# Fitting a nanobody to the exposed strands of Cas2

An exposed β-sheet poses a mixed chemical problem. Its hydrophobic side chains reward being covered, but the polar side chains and backbone edges among them need hydrogen-bond partners once water is displaced. Here that surface belongs to the CRISPR-associated endoribonuclease Cas2 from Bacillota, and the binder is a nanobody. All structures are computer models, and all outcomes are predicted from them rather than measured.

Target sequence: MNVICVYDVDSAKCVKLMKVLRRYLFHVQDSVFQGVLTPKQFRVLQNELKELTSEKDSVIFYFTYNDKDLNTTSYGRAPEDRTIIM

Starting nanobody: EVQLVESGGGLVQPGGSLRLSCTASGMDFDNYIFGWYRQAPGNQRELAATISSRGRTPYADSVKGRFTISRDKNTVYLQMNSLKPEDTAVYYCHLLLIYSIYNIKEYWGQGTQVTVSS

The predicted pose of the binder on its target:
Amino acid sequence: MNVICVYDVDSAKCVKLMKVLRRYLFHVQDSVFQGVLTPKQFRVLQNELKELTSEKDSVIFYFTYNDKDLNTTSYGRAPEDRTIIM
Amino acid sequence: EVQLVESGGGLVQPGGSLRLSCTASGMDFDNYIFGWYRQAPGNQRELAATISSRGRTPYADSVKGRFTISRDKNTVYLQMNSLKPEDTAVYYCHLLLIYSIYNIKEYWGQGTQVTVSS
């Protein structure tokens, strides 16, 4: 599955969060990681990031299951405006 | 509406070179990430290289040193040198437009076949 992770977290958490993300995804831009994961790898990654973040942080995954239908899951601060276009 | 058009695929011998290009028509935003994904038969699609508007260019280990991604305005290129049979795949252009962490638009090209065979 194709995965994109974007985040806005406390600067104190950035190093730990990036260290976890780098094991699974490519660091492609400021607070943006992307790559391809198995469903199991994606589940593990989400659980690891949940343990590092709080309700004040925002972590958003955009993902597809080998097609062009983009889906999202997010943690922490609720987004006010979200657009997903394929 | 943004559309991605790839070109430059084909048949090449091992050790040869190809240059892929992808043009994003209708792109009007300056915070973006272009990428090249590839998919060999029977395999999961993989990210080969990206280039961001901020200039970051990560590569997969399997292509590092042989592939070079570059950009000119709304066109992204992948220079593929020292090609191996393992590089045989459909190569897909990919574009992210990042308006905010909550507002991302994703676009895919239709793919271009690269075949490395003697």

Numbering runs sequentially along each chain, not by an antibody scheme. Target residues are labelled as such, and all others belong to the binder.

At the start, the binding loops CDR1 and CDR2 gather around target V28 and Q29, while CDR3 lies across target I4, V6, I60 and Y62. The framework covers target N2, F26 and V36. Each mutant is compared with the parent sequence, meaning the best design so far.

## 1. L96A

L96 in CDR3 rests against target I4. Shortening it to alanine is predicted to be severely damaging, and the mutant has no reliable modelled pose. The leucine probably fills a hydrophobic space that a methyl group cannot, though it may also support the loop.

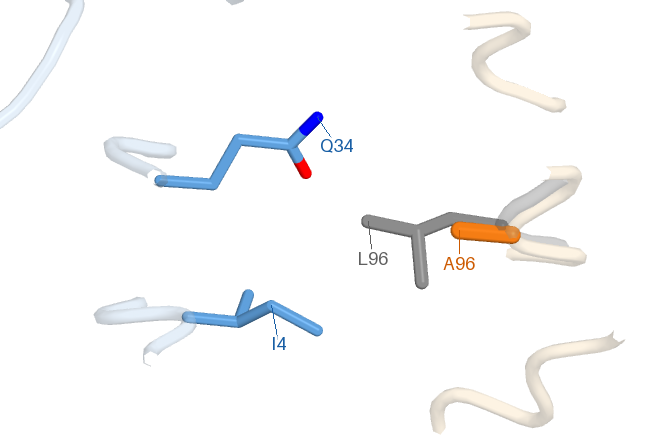
L96A is laid onto the parent's pose near target I4 and Q34, with the old side chain gray, the new one orange and target residues blue. These views use one predicted model apiece and draw its polar contacts as dashes; a bond that most other predictions lack is treated as absent in the text.

## 2. R54D and Y102R

R54 in CDR2 touches target Q29 and forms a salt bridge with target D30. Y102 in CDR3 hydrogen-bonds to target S58 and covers target I60 and P79.

Predicted binding is stronger, and this mutant becomes the parent sequence. D54 only grazes the target, while R102 keeps the hydrophobic contacts and makes a backbone hydrogen bond to target Y62. S52 gains a hydrogen bond to target Q29 as R56 loses one to the backbone of target H27. The salt bridge appears dispensable, but neither change can be credited alone.

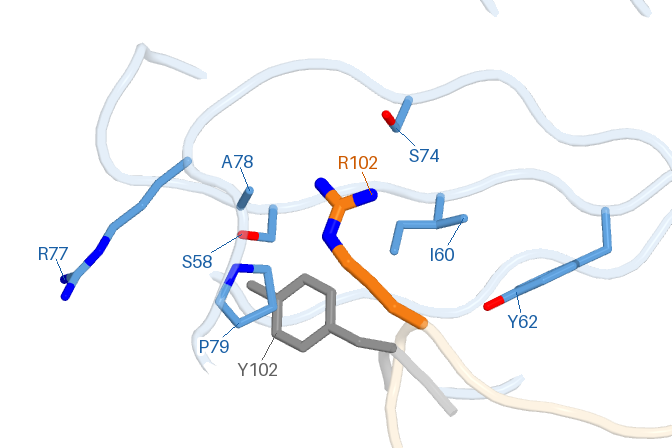
Y102R is shown among target S58, I60, Y62 and P79.

## 3. I101V and E106N

In CDR3, I101 contacts target V6, Y7, I60 and P79, while E106 hydrogen-bonds to target N2 and leans on target L70.

The pair is predicted to be damaging. V101 loses target Y7 and P79, and N106 gives up the hydrogen bond and scarcely reaches target L70. Both side chains are shorter, so lost reach is a plausible cause.

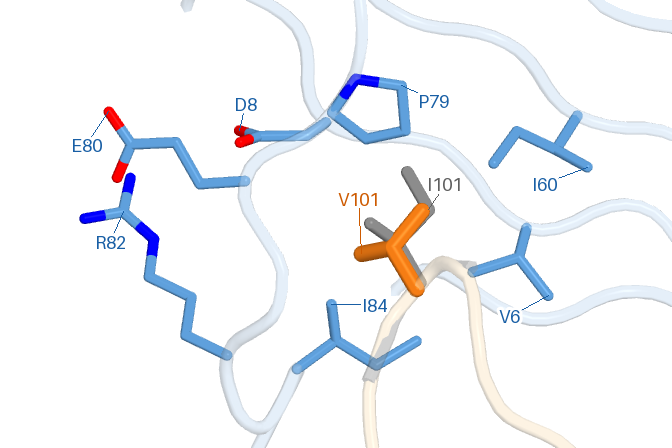
I101V is shown with target V6, D8, I60 and P79.

## 4. I33D, S52N and P58N

I33 in CDR1 covers target V28, Q29 and V32. In CDR2, S52 hydrogen-bonds to target Q29 and P58 sits against target V28.

Predicted binding is far weaker, with no dependable pose to inspect. Surrounding a valine with polar groups, including a carboxylate that is costly to bury, is a likely problem, although the individual effects cannot be separated.

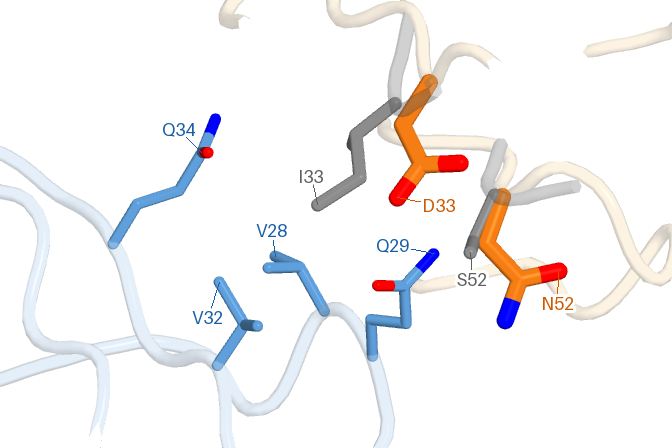
I33D and S52N are laid onto the parent's pose beside target V28, Q29 and V32.

## 5. R56M

R56 in CDR2 stretches along target H27, V28 and Q29. Methionine is predicted to be tolerated without a clear gain, so the parent sequence stays. M56 touches the same residues, suggesting that a long, flexible chain can do this job without a charge. The pose also shifts, and S52 loses its hydrogen bond to target Q29.

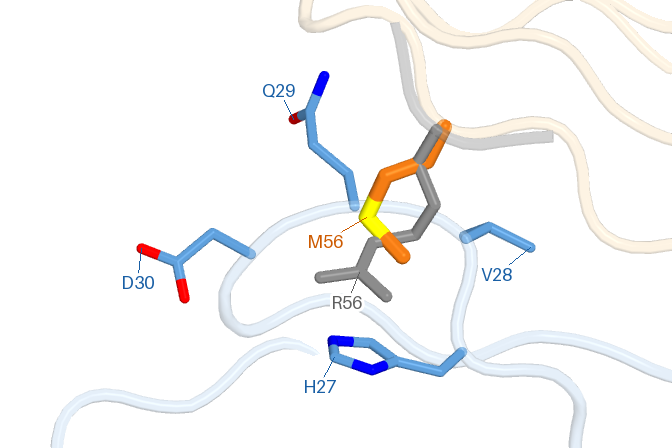
R56M is shown along target H27, V28, Q29 and D30.

## 6. I33Y, S100G and I101L

I33 lies over target V28, Q29 and V32, S100 in CDR3 brushes target D81, and I101 meets target V6, Y7, I60 and P79.

Together the changes are predicted to be highly damaging. Y33 hydrogen-bonds to target Q29 but leaves target V32, G100 has no lasting contact, and L101 trades target I60 and P79 for target D8. The pose moves, and T50 and S52 lose their hold on target V28 and Q29. The bulky ring or leucine's different branching may force this rearrangement.

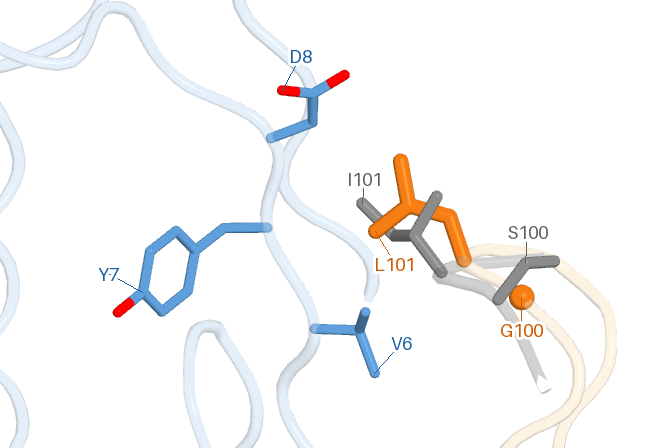
I101L and S100G are shown near target V6, Y7 and D8, with the old binder laid onto the new pose.

## 7. S100G and I101A

S100 is barely within reach of target D81, whereas I101 nestles among target V6, Y7, I60 and P79.

This mutant's predicted binding is weaker. A101 keeps the backbone hydrogen bond to target Y62 but none of the packing, and G100 makes no steady contact. The backbone bond probably needs hydrophobic support, though glycine could also loosen the loop.

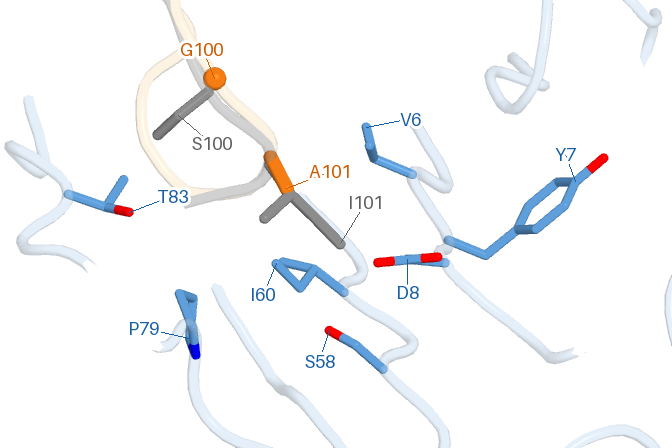
I101A and S100G are shown with target V6, Y7, I60 and P79.

## 8. Y99I, S100D and N103R

These CDR3 positions are peripheral: Y99 has no regular partner, S100 skims target D81, and N103 skims target Y62.

The combination is predicted to be damaging. I99 and D100 do not engage the target, and R103 remains marginal. Framework R45 gains contact with target D67, while S52 loses its hydrogen bond to target Q29. The contacts offer no clear explanation.

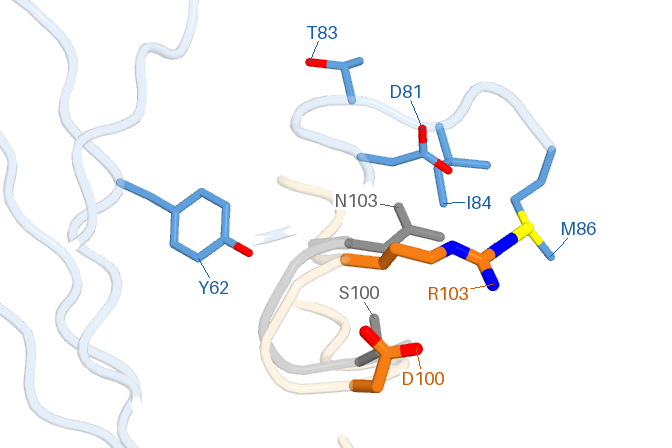
N103R and S100D are shown near target Y62, D81 and T83.

## 9. S52H

The small S52 sits against target Q29 and hydrogen-bonds to it. With histidine here, predicted binding is much weaker, and no trustworthy pose emerges. This isolated change suggests that there is too little room for a ring.

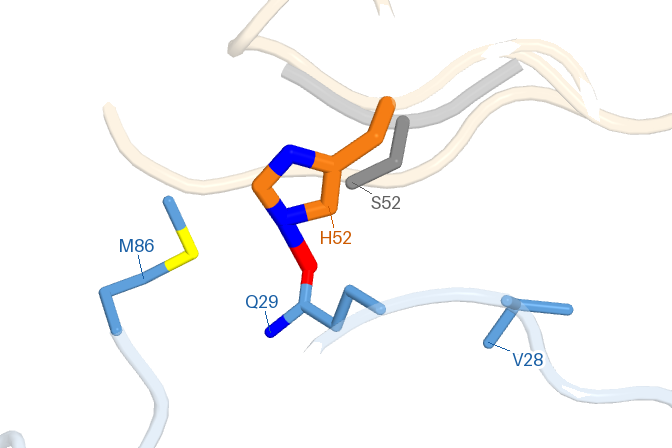
S52H is shown with target V28, Q29 and M86.

## 10. S53Y and R56L

S53 in CDR2 hydrogen-bonds to target Q29, and R56 spans target H27, V28 and Q29.

Predicted binding weakens. Y53 finds no stable partner, and L56 reaches only target H27 and V28. S52 also loses its hydrogen bond, and framework L47 leaves target Q34. Stripping partners from target Q29 is a likely cost, since its amide can both donate and accept hydrogen bonds.

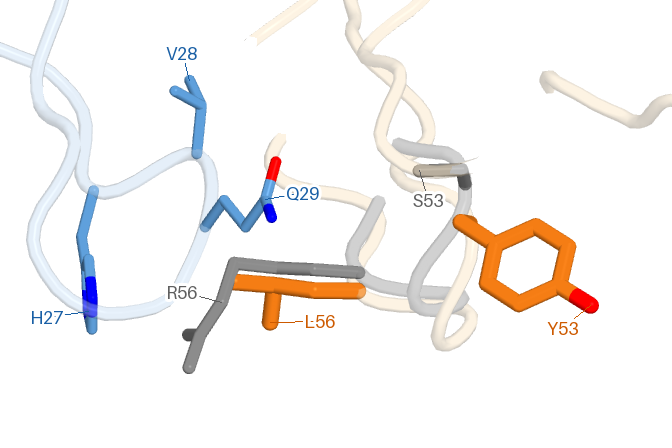
R56L and S53Y are shown beside target H27, V28 and Q29.

## 11. I33V

I33 contacts target V28, Q29 and V32. Valine, one carbon smaller, is predicted to be tolerated, but it brings no advantage and is not kept. V33 touches only target V28, so covering that residue with a compact hydrophobic group may be this position's main job.

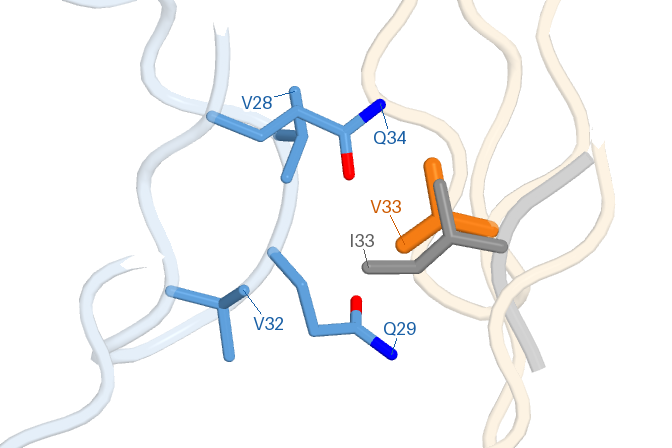
I33V is shown with target V28, Q29, V32 and Q34.

## 12. R102Y, I104V and E106L

R102 lies on target I60 and P79, and I104 on target I4, Y62 and L70. E106 touches target L70 and hydrogen-bonds to target N2.

This CDR3 set is predicted to be advantageous and is carried forward. Y102 recovers its hydrogen bond to target S58, V104 keeps target Y62, and L106 lightly touches target I4, T64 and L70. Framework W108 gains packing and a hydrogen bond with target D67, while I101 loses target Y7. Leucine may suit these largely nonpolar surroundings better than glutamate, but the gain belongs to the whole set.

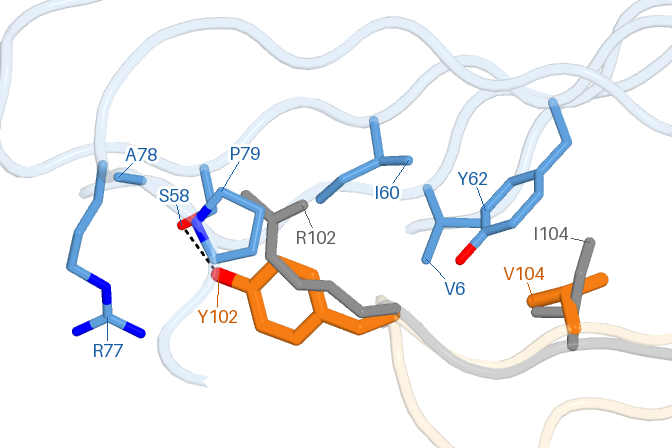
R102Y and I104V are shown among target S58, I60, Y62 and P79.

## 13. R56K, Y102S and V104A

In the new parent sequence, R56 contacts target V28 and Q29, Y102 engages target S58, I60 and P79, and V104 rests on target Y62.

The changes are predicted to be damaging. K56 and A104 keep their positions' partners, and K56 and I101 even add some, but S102 retains only the backbone bond to target Y62. Loss of the large side chain at 102 is the likeliest cause, though it is not isolated.

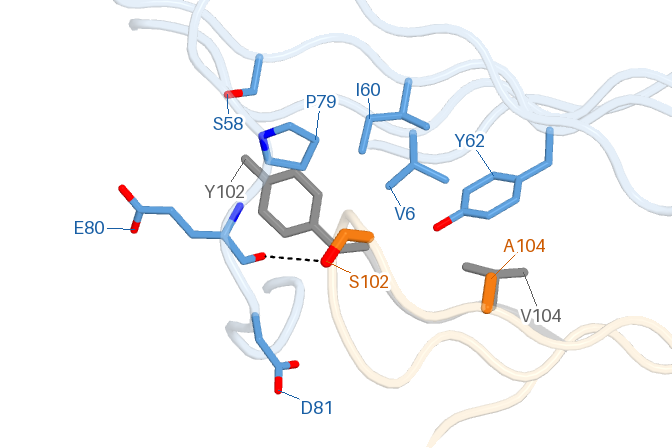
Y102S and V104A are shown with target S58, I60, Y62 and P79.

## 14. Y102W

Y102 covers target I60 and P79 and hydrogen-bonds to target S58. Tryptophan leaves predicted binding about the same, so tyrosine stays. W102 lacks that hydrogen bond but preserves the packing and the backbone bond to target Y62, which suggests that a broad surface matters more than the hydroxyl.

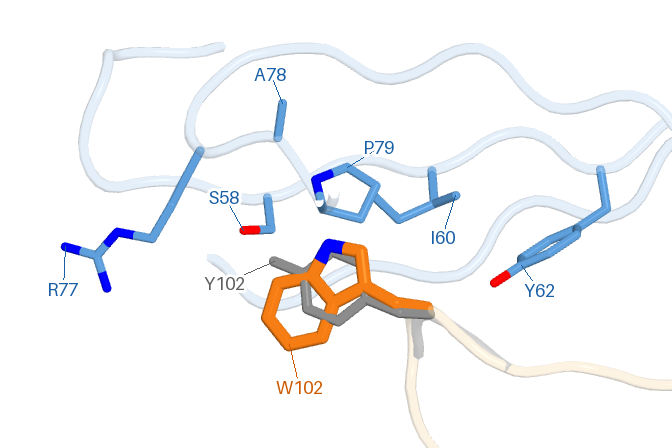
Y102W is shown beside target S58, I60, Y62 and P79.

## 15. D54S, R56I and P58N

D54 touches target Q29, P58 touches target V28, and R56 touches both.

Predicted binding is weaker for this trio. S54 and I56 make only glancing contact, and N58 exchanges packing for a hydrogen bond to the backbone of target H27. Framework A60 leaves target F26, and W108 loses its hydrogen bond to target D67. The new polar bond apparently does not repay these losses.

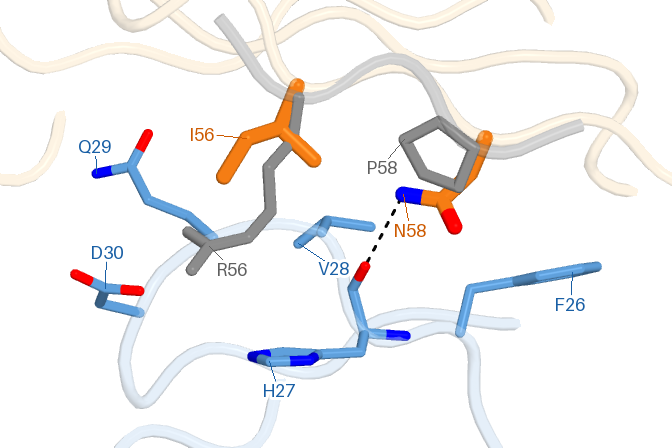
R56I and P58N are shown along target F26, H27, V28 and Q29.

## 16. Y32V, S52Q and Y59F

Y32 in CDR1 grazes target Q29, S52 sits against it, and Y59 in CDR2 grazes target F26.

The mutant is predicted to be severely damaged. V32 loses contact and F59 stays marginal. Q52 reaches the backbone of target V28 with a hydrogen bond, and other gains include a salt bridge from R56 to target D30. However, N31 loses its hydrogen bond to target Q29, and I33 leaves target V32. As with histidine, a larger residue at 52 may crowd its neighbours.

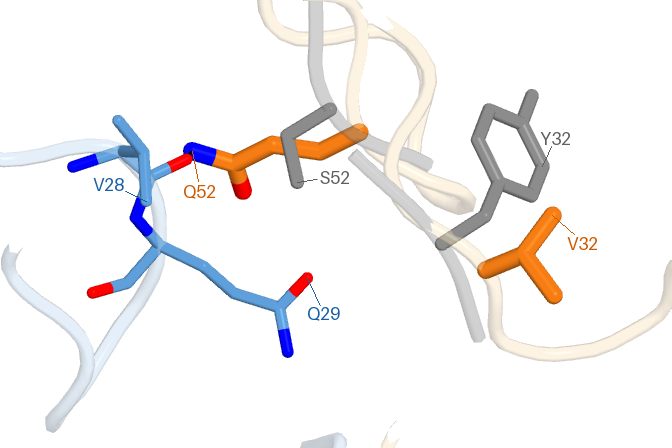
S52Q and Y32V are shown with target V28 and Q29.

## 17. R56M

R56 now lies against target V28 and Q29. In this background methionine is predicted to be advantageous, and it enters the parent sequence. M56 keeps those contacts and adds target H27, plausibly because an uncharged, unbranched chain settles easily along this stretch. The same change is neutral in mutant 5, where arginine already reaches target H27, so its value seems to depend on the surrounding sequence.

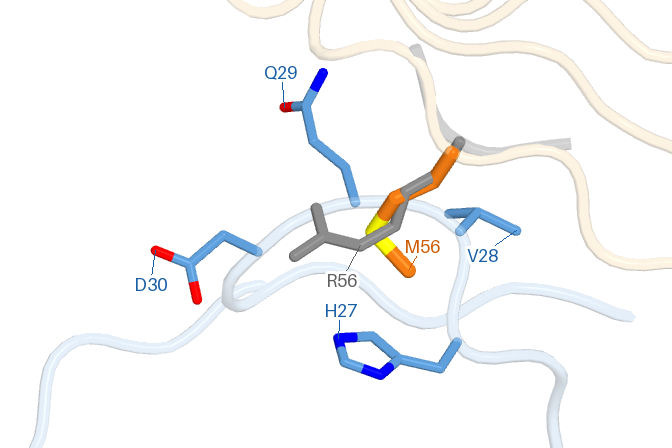
R56M is shown beside target H27, V28, Q29 and D30.

## 18. P58T and N103E

P58 rests on target V28, while N103 touches target I85 and makes a backbone hydrogen bond to target Y62.

The pair is predicted to be tolerated but is not adopted. T58 instead contacts target F26 and hydrogen-bonds to the backbone of target H27. E103 keeps only its backbone bond, and S53 and D54 lose their interactions with target Q29. Gains and losses may roughly cancel.

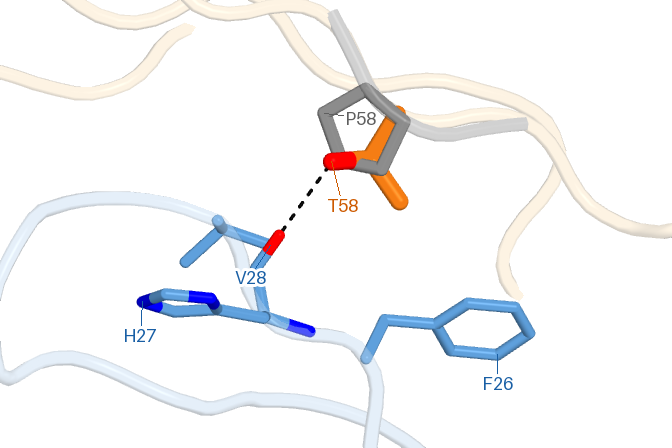
P58T is shown with target F26, H27 and V28.

## The resulting design

The best design is mutant 17, which differs from the start by R54D, R56M, I104V and E106L. Its predicted binding is much stronger than that of the starting nanobody, and its interface is modelled with confidence.

Final sequence: EVQLVESGGGLVQPGGSLRLSCTASGMDFDNYIFGWYRQAPGNQRELAATISSDGMTPYADSVKGRFTISRDKNTVYLQMNSLKPEDTAVYYCHLLLIYSIYNVKLYWGQGTQVTVSS

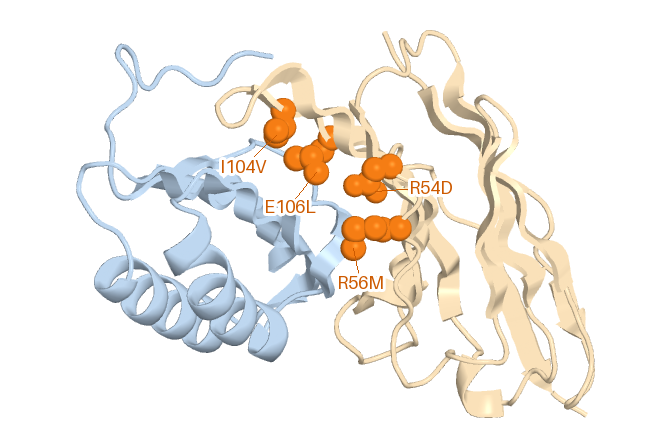
The final complex shows the target in pale blue and the binder in pale orange, with side chains that differ from the start as orange spheres.

## What this target wants from a binder

Across the target's hydrophobic strands, the predictions favor leucine at 96 against target I4, isoleucine at 101 near target V6, and a large side chain at 102 over target I60 and P79, where tyrosine, tryptophan and arginine all pack. Backbone hydrogen bonds from positions 101 to 103 fasten CDR3 to target Y62. V104 and L106, favored together with Y102, extend the nonpolar cover, while framework Y37, R45, L47 and W108 hold the adjoining surface.

Around target V28 and Q29, the predictions favor isoleucine or valine at 33, a small serine at 52 and, in the final background, methionine at 56. N31 and S53 supply polar partners for target Q29.

They disfavor alanine at 96 and bulk at 52. On the less direct evidence of combined changes, they also disfavor charge or a large ring at 33, replacing the isoleucine at 101, and a small residue at 102. A new hydrogen bond or salt bridge is not expected to help much if it disturbs the packing around it.